User: The target is the E3 ubiquitin ligase TRIM40 from the nasuta subgroup, possibly just one domain of it: MNADSDVCPICLCPKRRIVSIRCKHTFCKNCLKDYYAISDVKTCPMCRAPFEYYIRESFGSIRIVFLN

The starting nanobody, numbered sequentially along its chain, is: QVQLVESGGGLVQAGDSLRLSCAASGRTSGLLHMAWFRQAPGKEREFVAAIALFGSGTYYADSVRGRFTISKDNAKNTVNLRMNSLKSEDTAIYYCAADRATGGPNILYPDGYDYWGQGTQVTVSS

The predicted pose of the binder on its target:
Amino acid sequence: MNADSDVCPICLCPKRRIVSIRCKHTFCKNCLKDYYAISDVKTCPMCRAPFEYYIRESFGSIRIVFLN
Amino acid sequence: QVQLVESGGGLVQAGDSLRLSCAASGRTSGLLHMAWFRQAPGKEREFVAAIALFGSGTYYADSVRGRFTISKDNAKNTVNLRMNSLKSEDTAIYYCAADRATGGPNILYPDGYDYWGQGTQVTVSS
């Protein structure tokens, strides 16, 4: 499974409401939020890079949403 | 730490069913996946099935797809493997594994998992 996959590395299902984090890996929004809420380490599930926000693209704009 | 304990192995005949269980205890928050691997004598440990702890996704090795079902019980922190239509080639020690997203990109390989159980023997006689 890799960064270009249609499958979310957290839930193992097709990605929905796709968001990215600073390392450019992508996830389902809700999966990433749920993971962040209970994870001790707060690092990317794919590469372990730390993160504290995700990036959402909508209608040609980019939103940064902090998770802490 | 996380401790994983497998149960349910045994000796059965080809065509029979068995149900394996894996109980997780300790600091289980933040675990992403639990999986079953198996190892036959003289062979490398091979992937059997995985389940996401967030959401509902499952994934199976081709050799067991349609015969085995992985499931989870959130109330008991357990993951189960129901094995139907068992064949002699299913004979192996079955291991439960869990990960916290330890940098491995692939749930199919043992080095992607942080925690392992002791294993439970399944023997399928013809």
């Amino acid at each position: 499974m890799n960064a270009d996959s249609d499958v979310c590395p957290i839930c193992l299902c097709p990605k929905r409401r796709i968001v990215s984090i600073r390392c450019k890996h992508t996830f389902c929004k809700n999966c990433l939020k749920d993971y962040y809420a209970i994870s001790d380490v707060k690092t990317c599930p794919m590469c372990r890079a730390p993160f504290e926000y995700y990036i959402r693209e909508s209608f040609g704009s980019i939103r940064i949403v902090f998770l802490n | 730490q996380v401790q994983l304990v497998e149960s349910g192995g045994g000796l059965v005949q080809a065509g029979d069913s068995l149900r394996l269980s894996c109980a997780a205890s300790g600091r289980t928050s933040g675990l992403l996946h639990m999986a079953w691997f198996r190892q036959a004598p003289g062979k490398e440990r091979e992937f059997v099935a995985a389940i996401a702890l967030f959401g509902s996704g499952t994934y199976y090795a081709d050799s067991v797809r349609g015969r085995f079902t992985i499931s989870k019980d959130n109330a008991k922190n357990t993951v189960n493997l129901r094995m139907n239509s068992l064949k002699s080639e299913d004979t192996a020690i079955y291991y439960c594994a869990a990960d916290r997203a330890t940098g491995g990109p692939n749930i199919l390989y043992p080095d992607g998992y942080d925690y392992w159980g002791q294993g439970t023997q399944v023997t399928v006689s013809s």

Expert: All structures and binding outcomes here come from a prediction model, not from measurement.

User: The first trial is T102Y in CDR3. Which binds more strongly, the variant or the starting design?

Expert: The variant is predicted to bind more strongly. T102 only grazes target R48, whereas the larger tyrosine lies against it, plausibly because a flat ring suits arginine's long side chain. Binder S29 also gains contact with target I38, though binder A101 loses its backbone hydrogen bond to R48. This becomes the working design.

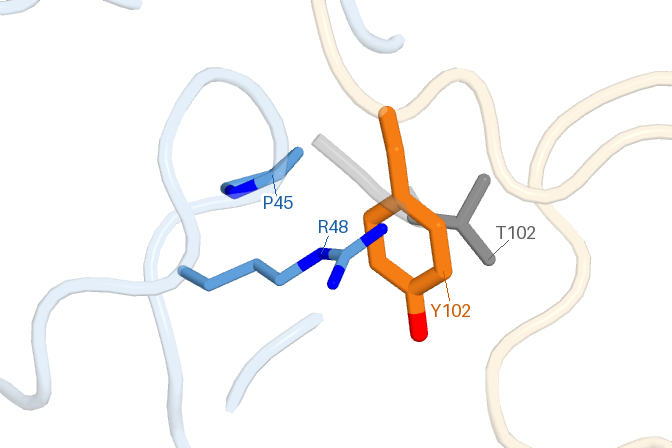
T102Y near target P45 and R48, with the old side chain gray, the new one orange and target residues blue. Dashes in these pictures mark polar contacts in a single prediction; some don't hold up in repeat predictions, and the text doesn't count them.

User: How would you characterise the impact of G30S in CDR1 with R100V in CDR3 on the bound state?

Expert: The predicted bound state is stabilised, and both mutations are kept. G30 has no consistent contact, while serine brushes target D40. Position 100 trades a light touch on target P45 for one on R48. Removing a positive charge near R48 may help, as may a less flexible CDR1, but neither mutation is tested alone.

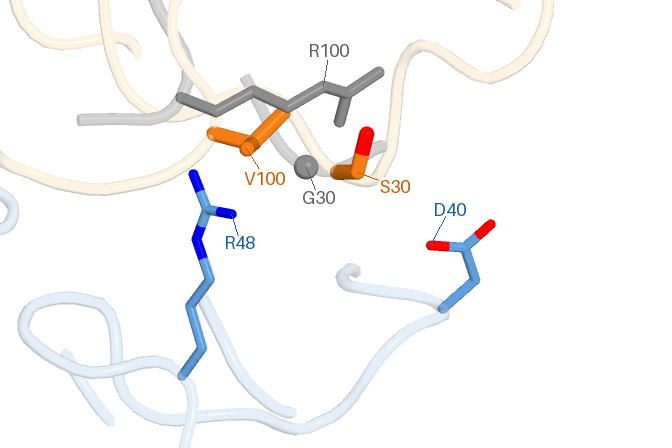
R100V and G30S with target D40 and R48.

User: Should I expect Y102T to leave binding intact, or change it?

Expert: Expect a large change for the worse. In the current model, Y102 rests against target P9, L12 and M46 and forms a backbone hydrogen bond with P45. Threonine keeps the bond but loses that hydrophobic packing, which a new contact between binder S30 and target V41 apparently cannot replace. Tyrosine stays.

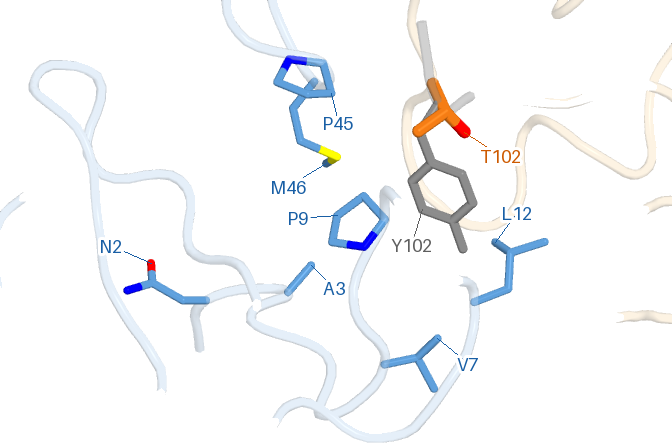
Y102T with target residues including P9, L12, P45 and M46.

User: How does Y102D with D114L, both in CDR3, rank against the working design?

Expert: The working design is predicted to bind far more strongly and is retained. Aspartate forms a salt bridge with target R48 but gives up tyrosine's hydrophobic contacts and the backbone bond to P45. Binder L32 loses P45 too, while binder A101 gains target Y35 and P45, and binder P105 gains target P9. Position 114 has no lasting contact either way. The lost packing may outweigh the salt bridge, though D114L could share the blame.

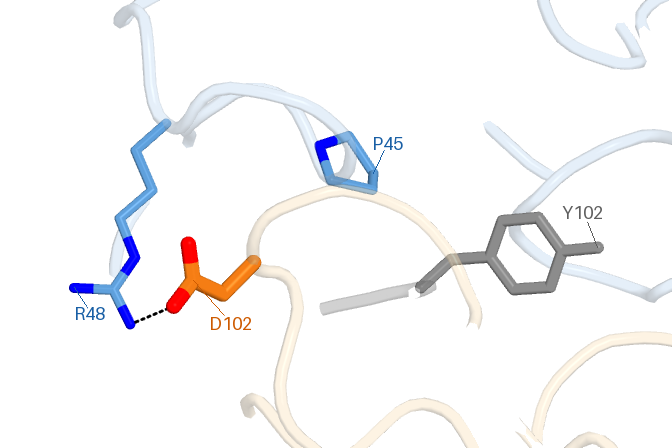
Y102D with target P45 and R48, the old binder laid onto the new pose.

User: What do S29P and S30T in CDR1, with I107L and L108I in CDR3, do to the bound state?

Expert: They destabilise it in the prediction and are dropped. S29 sits against target I38, whereas proline merely skims D40. T30 gains hydrogen bonds with target I38 and D40 and contact with S39, but binder R27 loses its salt bridge to D40. Position 107 still meets target L12, and 108 stays out of contact. The rearranged CDR1 contacts are a plausible cause, although no mutation is isolated.

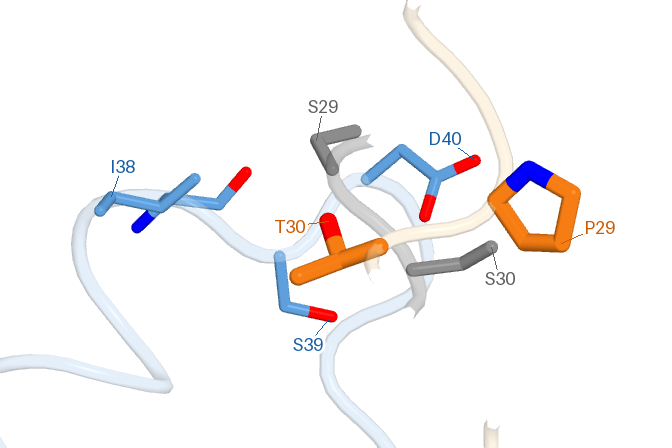
S30T and S29P with target I38, S39 and D40.

User: Would N106P in CDR3 preserve binding or alter it?

Expert: It alters predicted binding for the worse, so asparagine stays. Neither residue holds a contact with the target, and the only gain is binder Y59 against target L12. The contacts don't explain the decline; proline may restrict this particular loop sequence unfavourably.

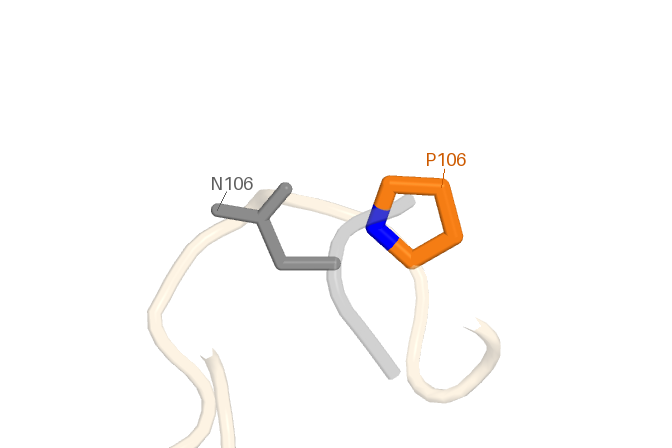
N106P, with the old binder laid onto the new pose and no target residue close enough to draw.

User: Which binds more strongly, the working design or a variant with Y102T, P105L, N106P and I107V in CDR3?

Expert: The variant appears stronger in the prediction and becomes the working design. T102 again gives up tyrosine's packing while keeping the backbone bond to target P45. Valine retains isoleucine's contact with target L12, and 105 and 106 stay off the target. Binder G103 gains a backbone hydrogen bond with target M46, binder S29 bonds to the backbone of target D40, and binder S30 meets target V41.

Y102T and N106P each rank worse alone, so their effects depend on their neighbours. Moving the proline from 105 to 106 may reshape the loop so its backbone pairs better with the target, but no single mutation can take the credit.

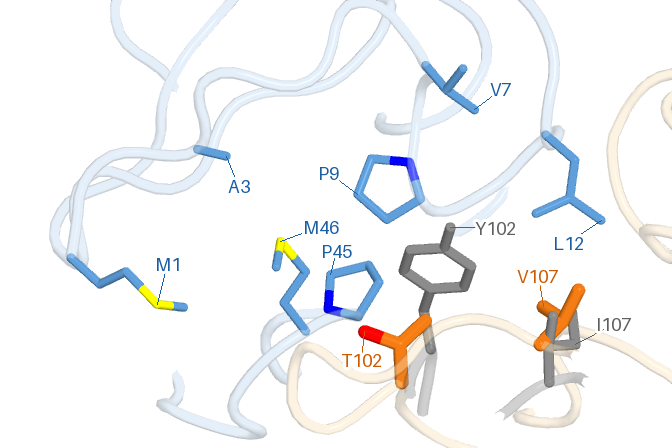
Y102T and I107V with target residues including P9, L12, P45 and M46.

User: How is the bound state affected by R27Y and S30G in CDR1, with A52Y and F54S in CDR2?

Expert: It is predicted to be greatly destabilised, and the set is discarded. The variant cannot be placed reliably, so only the old contacts are known. R27 pairs with target D40, S30 meets V41, A52 fits against C11 and L12, and F54 lies among I10 and the helical residues D34, Y35 and I38. Losing the charge, removing the phenyl ring or crowding alanine's space could each contribute.

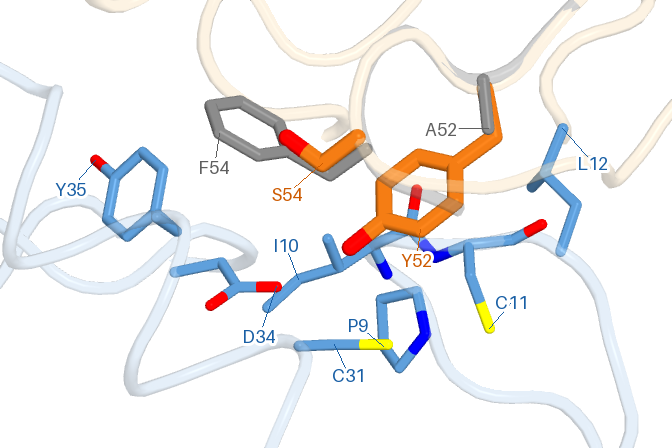
F54S and A52Y with target residues including I10, C11, L12, D34 and Y35, the variant laid onto the earlier design's pose.

User: Should I expect Y109G with G112A in CDR3 to change binding?

Expert: Yes, the predicted change is for the worse, and neither is kept. These positions have no persistent target contact before or after, so the contacts offer no explanation. An effect on the loop's own shape is possible.

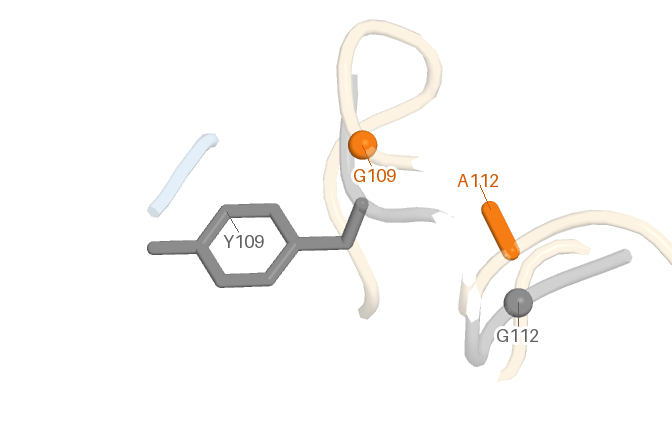
Y109G and G112A, with no target residue close enough to draw.

User: Rank S30G and L31I in CDR1, plus V100W and V107I in CDR3, against the working design.

Expert: The working design has much stronger predicted binding and stays. Position 30 swaps its contact with target V41 for a faint one with S39. Tryptophan only grazes target V41 and R48, much as valine grazes P45 and R48. Position 31 stays out of contact, and 107 keeps target L12. Binder S29 loses target I38 and its bond to the D40 backbone, and binder A101 loses R48. Both loops seem to loosen their hold, though the responsible mutation is unclear.

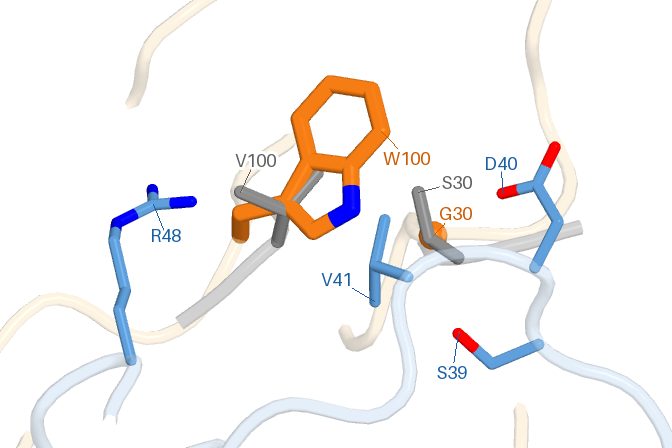
S30G and V100W with target S39, D40, V41 and R48.

User: What is the impact of Y109G alone on the bound state?

Expert: The modelled bound state is greatly destabilised, so tyrosine stays. Neither residue makes a sustained target contact, which leaves the cause unexplained. The ring may support CDR3 from within the nanobody, while glycine adds flexibility. The drop is larger than with G112A included, hinting that alanine partly compensates.

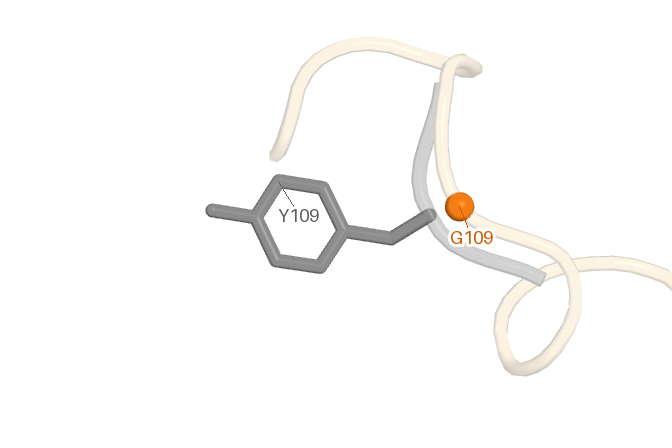
Y109G, with no target residue close enough to draw.

User: Do L32F in CDR1, F54L in CDR2, and V107I and D114E in CDR3 leave binding intact?

Expert: No, predicted binding becomes far worse, and none is adopted. In the working design, L32 nestles against target Y35 and P45, F54 covers I10 and the helix, V107 meets L12, and D114 now forms a salt bridge with R48. The variant has no trustworthy placement. Each mutation keeps the general chemistry, which suggests that size and shape matter at one or more of these positions.

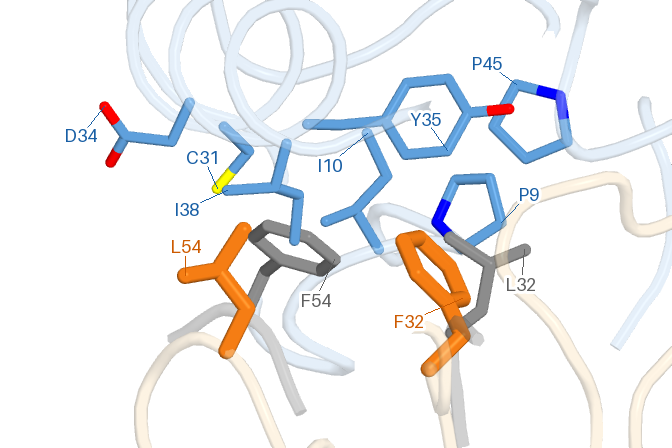
F54L and L32F with target residues including I10, D34, Y35, I38 and P45.

User: Between H33V in CDR1 and the working design, which is the stronger binder?

Expert: The working design, by a wide predicted margin, so histidine stays. H33 hydrogen bonds to the backbone of target P9 and I10 while lying against L12. Valine keeps the L12 contact, but its side chain cannot hydrogen bond. This single mutation points to the polar interaction as an important anchor.

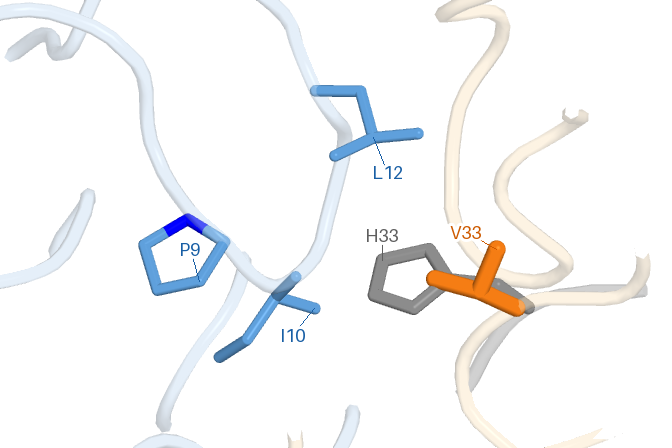
H33V with target P9, I10 and L12.

User: How would you describe the effect of T102M in CDR3 on the bound state?

Expert: It is destabilised in the model, and threonine is retained. Methionine keeps the backbone bond with target P45 and adds contact with P9, but binder S29 loses its bond to the backbone of target D40. Extra bulk may shift the fit in this version of CDR3, even though tyrosine is favoured in the earlier one.

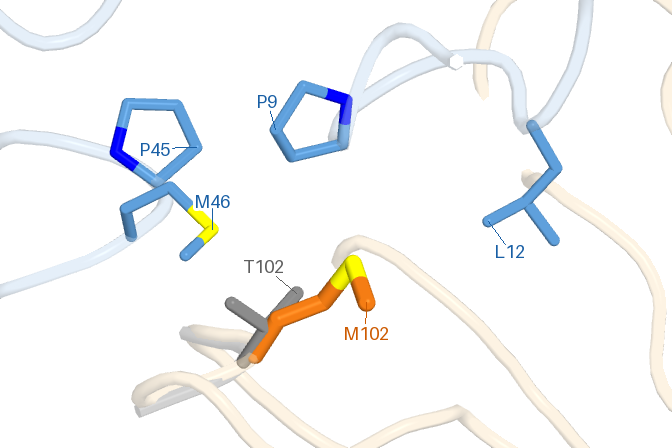
T102M with target P9, L12, P45 and M46.

User: Should I expect a change in binding from R27N and L32R in CDR1, with A52W and S56D in CDR2?

Expert: Expect it to be much worse; the working design stands. The model finds no dependable arrangement for this complex. Asparagine cannot keep R27's salt bridge to target D40, arginine brings charge to L32's site on target Y35 and P45, and tryptophan may overfill A52's space at target C11 and L12. S56 only brushes target C11 and C13. The individual effects cannot be separated.

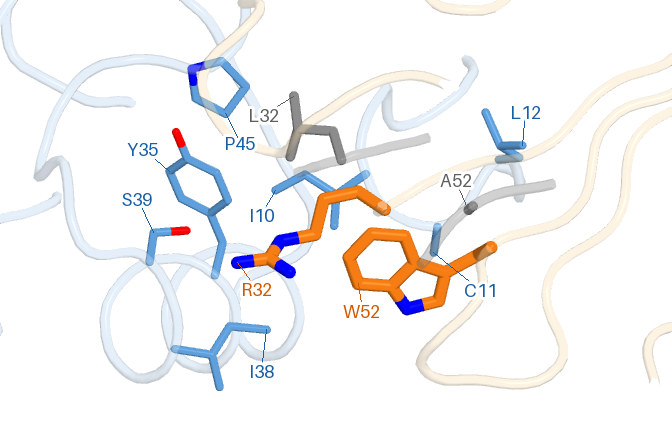
A52W and L32R with target residues including C11, L12, Y35 and P45.

User: How does H33W rank against the working design?

Expert: The working design is predicted to bind far more strongly and is kept. With tryptophan, the complex cannot be modelled with confidence. It can donate a hydrogen bond, but is probably too large to reproduce histidine's fit against target P9, I10 and L12. Together with H33V, this suggests the site needs both polarity and the right size.

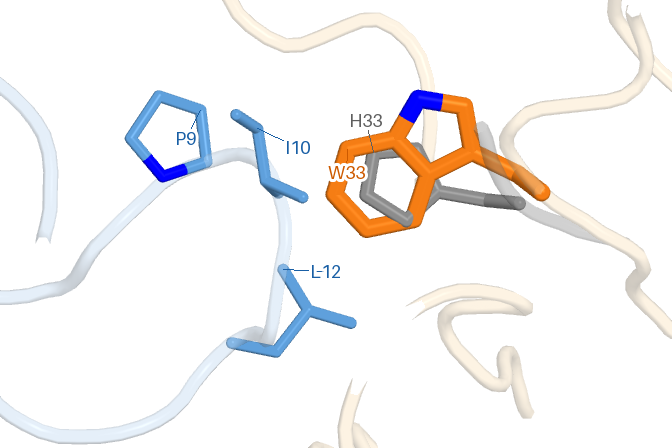
H33W with target P9, I10 and L12.

User: Which design is best overall, and what does this target want from a binder?

Expert: The best comes from the seventh trial: QVQLVESGGGLVQAGDSLRLSCAASGRTSSLLHMAWFRQAPGKEREFVAAIALFGSGTYYADSVRGRFTISKDNAKNTVNLRMNSLKSEDTAIYYCAADVATGGLPVLYPDGYDYWGQGTQVTVSS

It differs from the start by G30S, R100V, P105L, N106P and I107V. Its predicted binding is far better, and its interface is modelled with confidence.

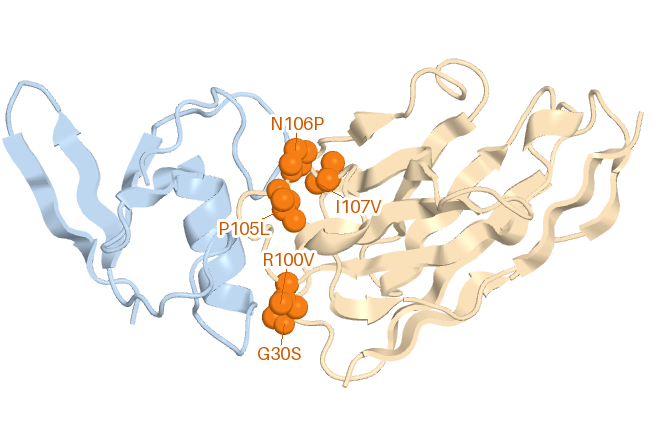
The whole final complex, with the target pale blue, the binder pale orange and side chains that differ from the start as orange spheres.

The predictions favour a close fit to the target's P9 to L12 loop: binder H33 for hydrogen bonds, small A52 and aliphatic V107 for packing, and G57 for backbone pairing with target C11. Binder L32 and F54 supply hydrophobic contact around target Y35. Binder R27 and D114 offer opposite charges to target D40 and R48, while serines at binder 29 and 30 engage target I38, D40 and V41. In CDR3, A101 meets target R48, and T102 and G103 pair with the backbone of target P45 and M46. Support is most direct for H33, T102 and the non-contacting Y109; most other preferences rest on contacts and grouped mutations.

The predictions argue against replacing H33, putting glycine at 109, or making combined changes of size or charge at 27, 32, 52 and 54. They favour choosing position 102 together with its loop: tyrosine with the original residues at 105 to 107, and threonine with L105, P106 and V107.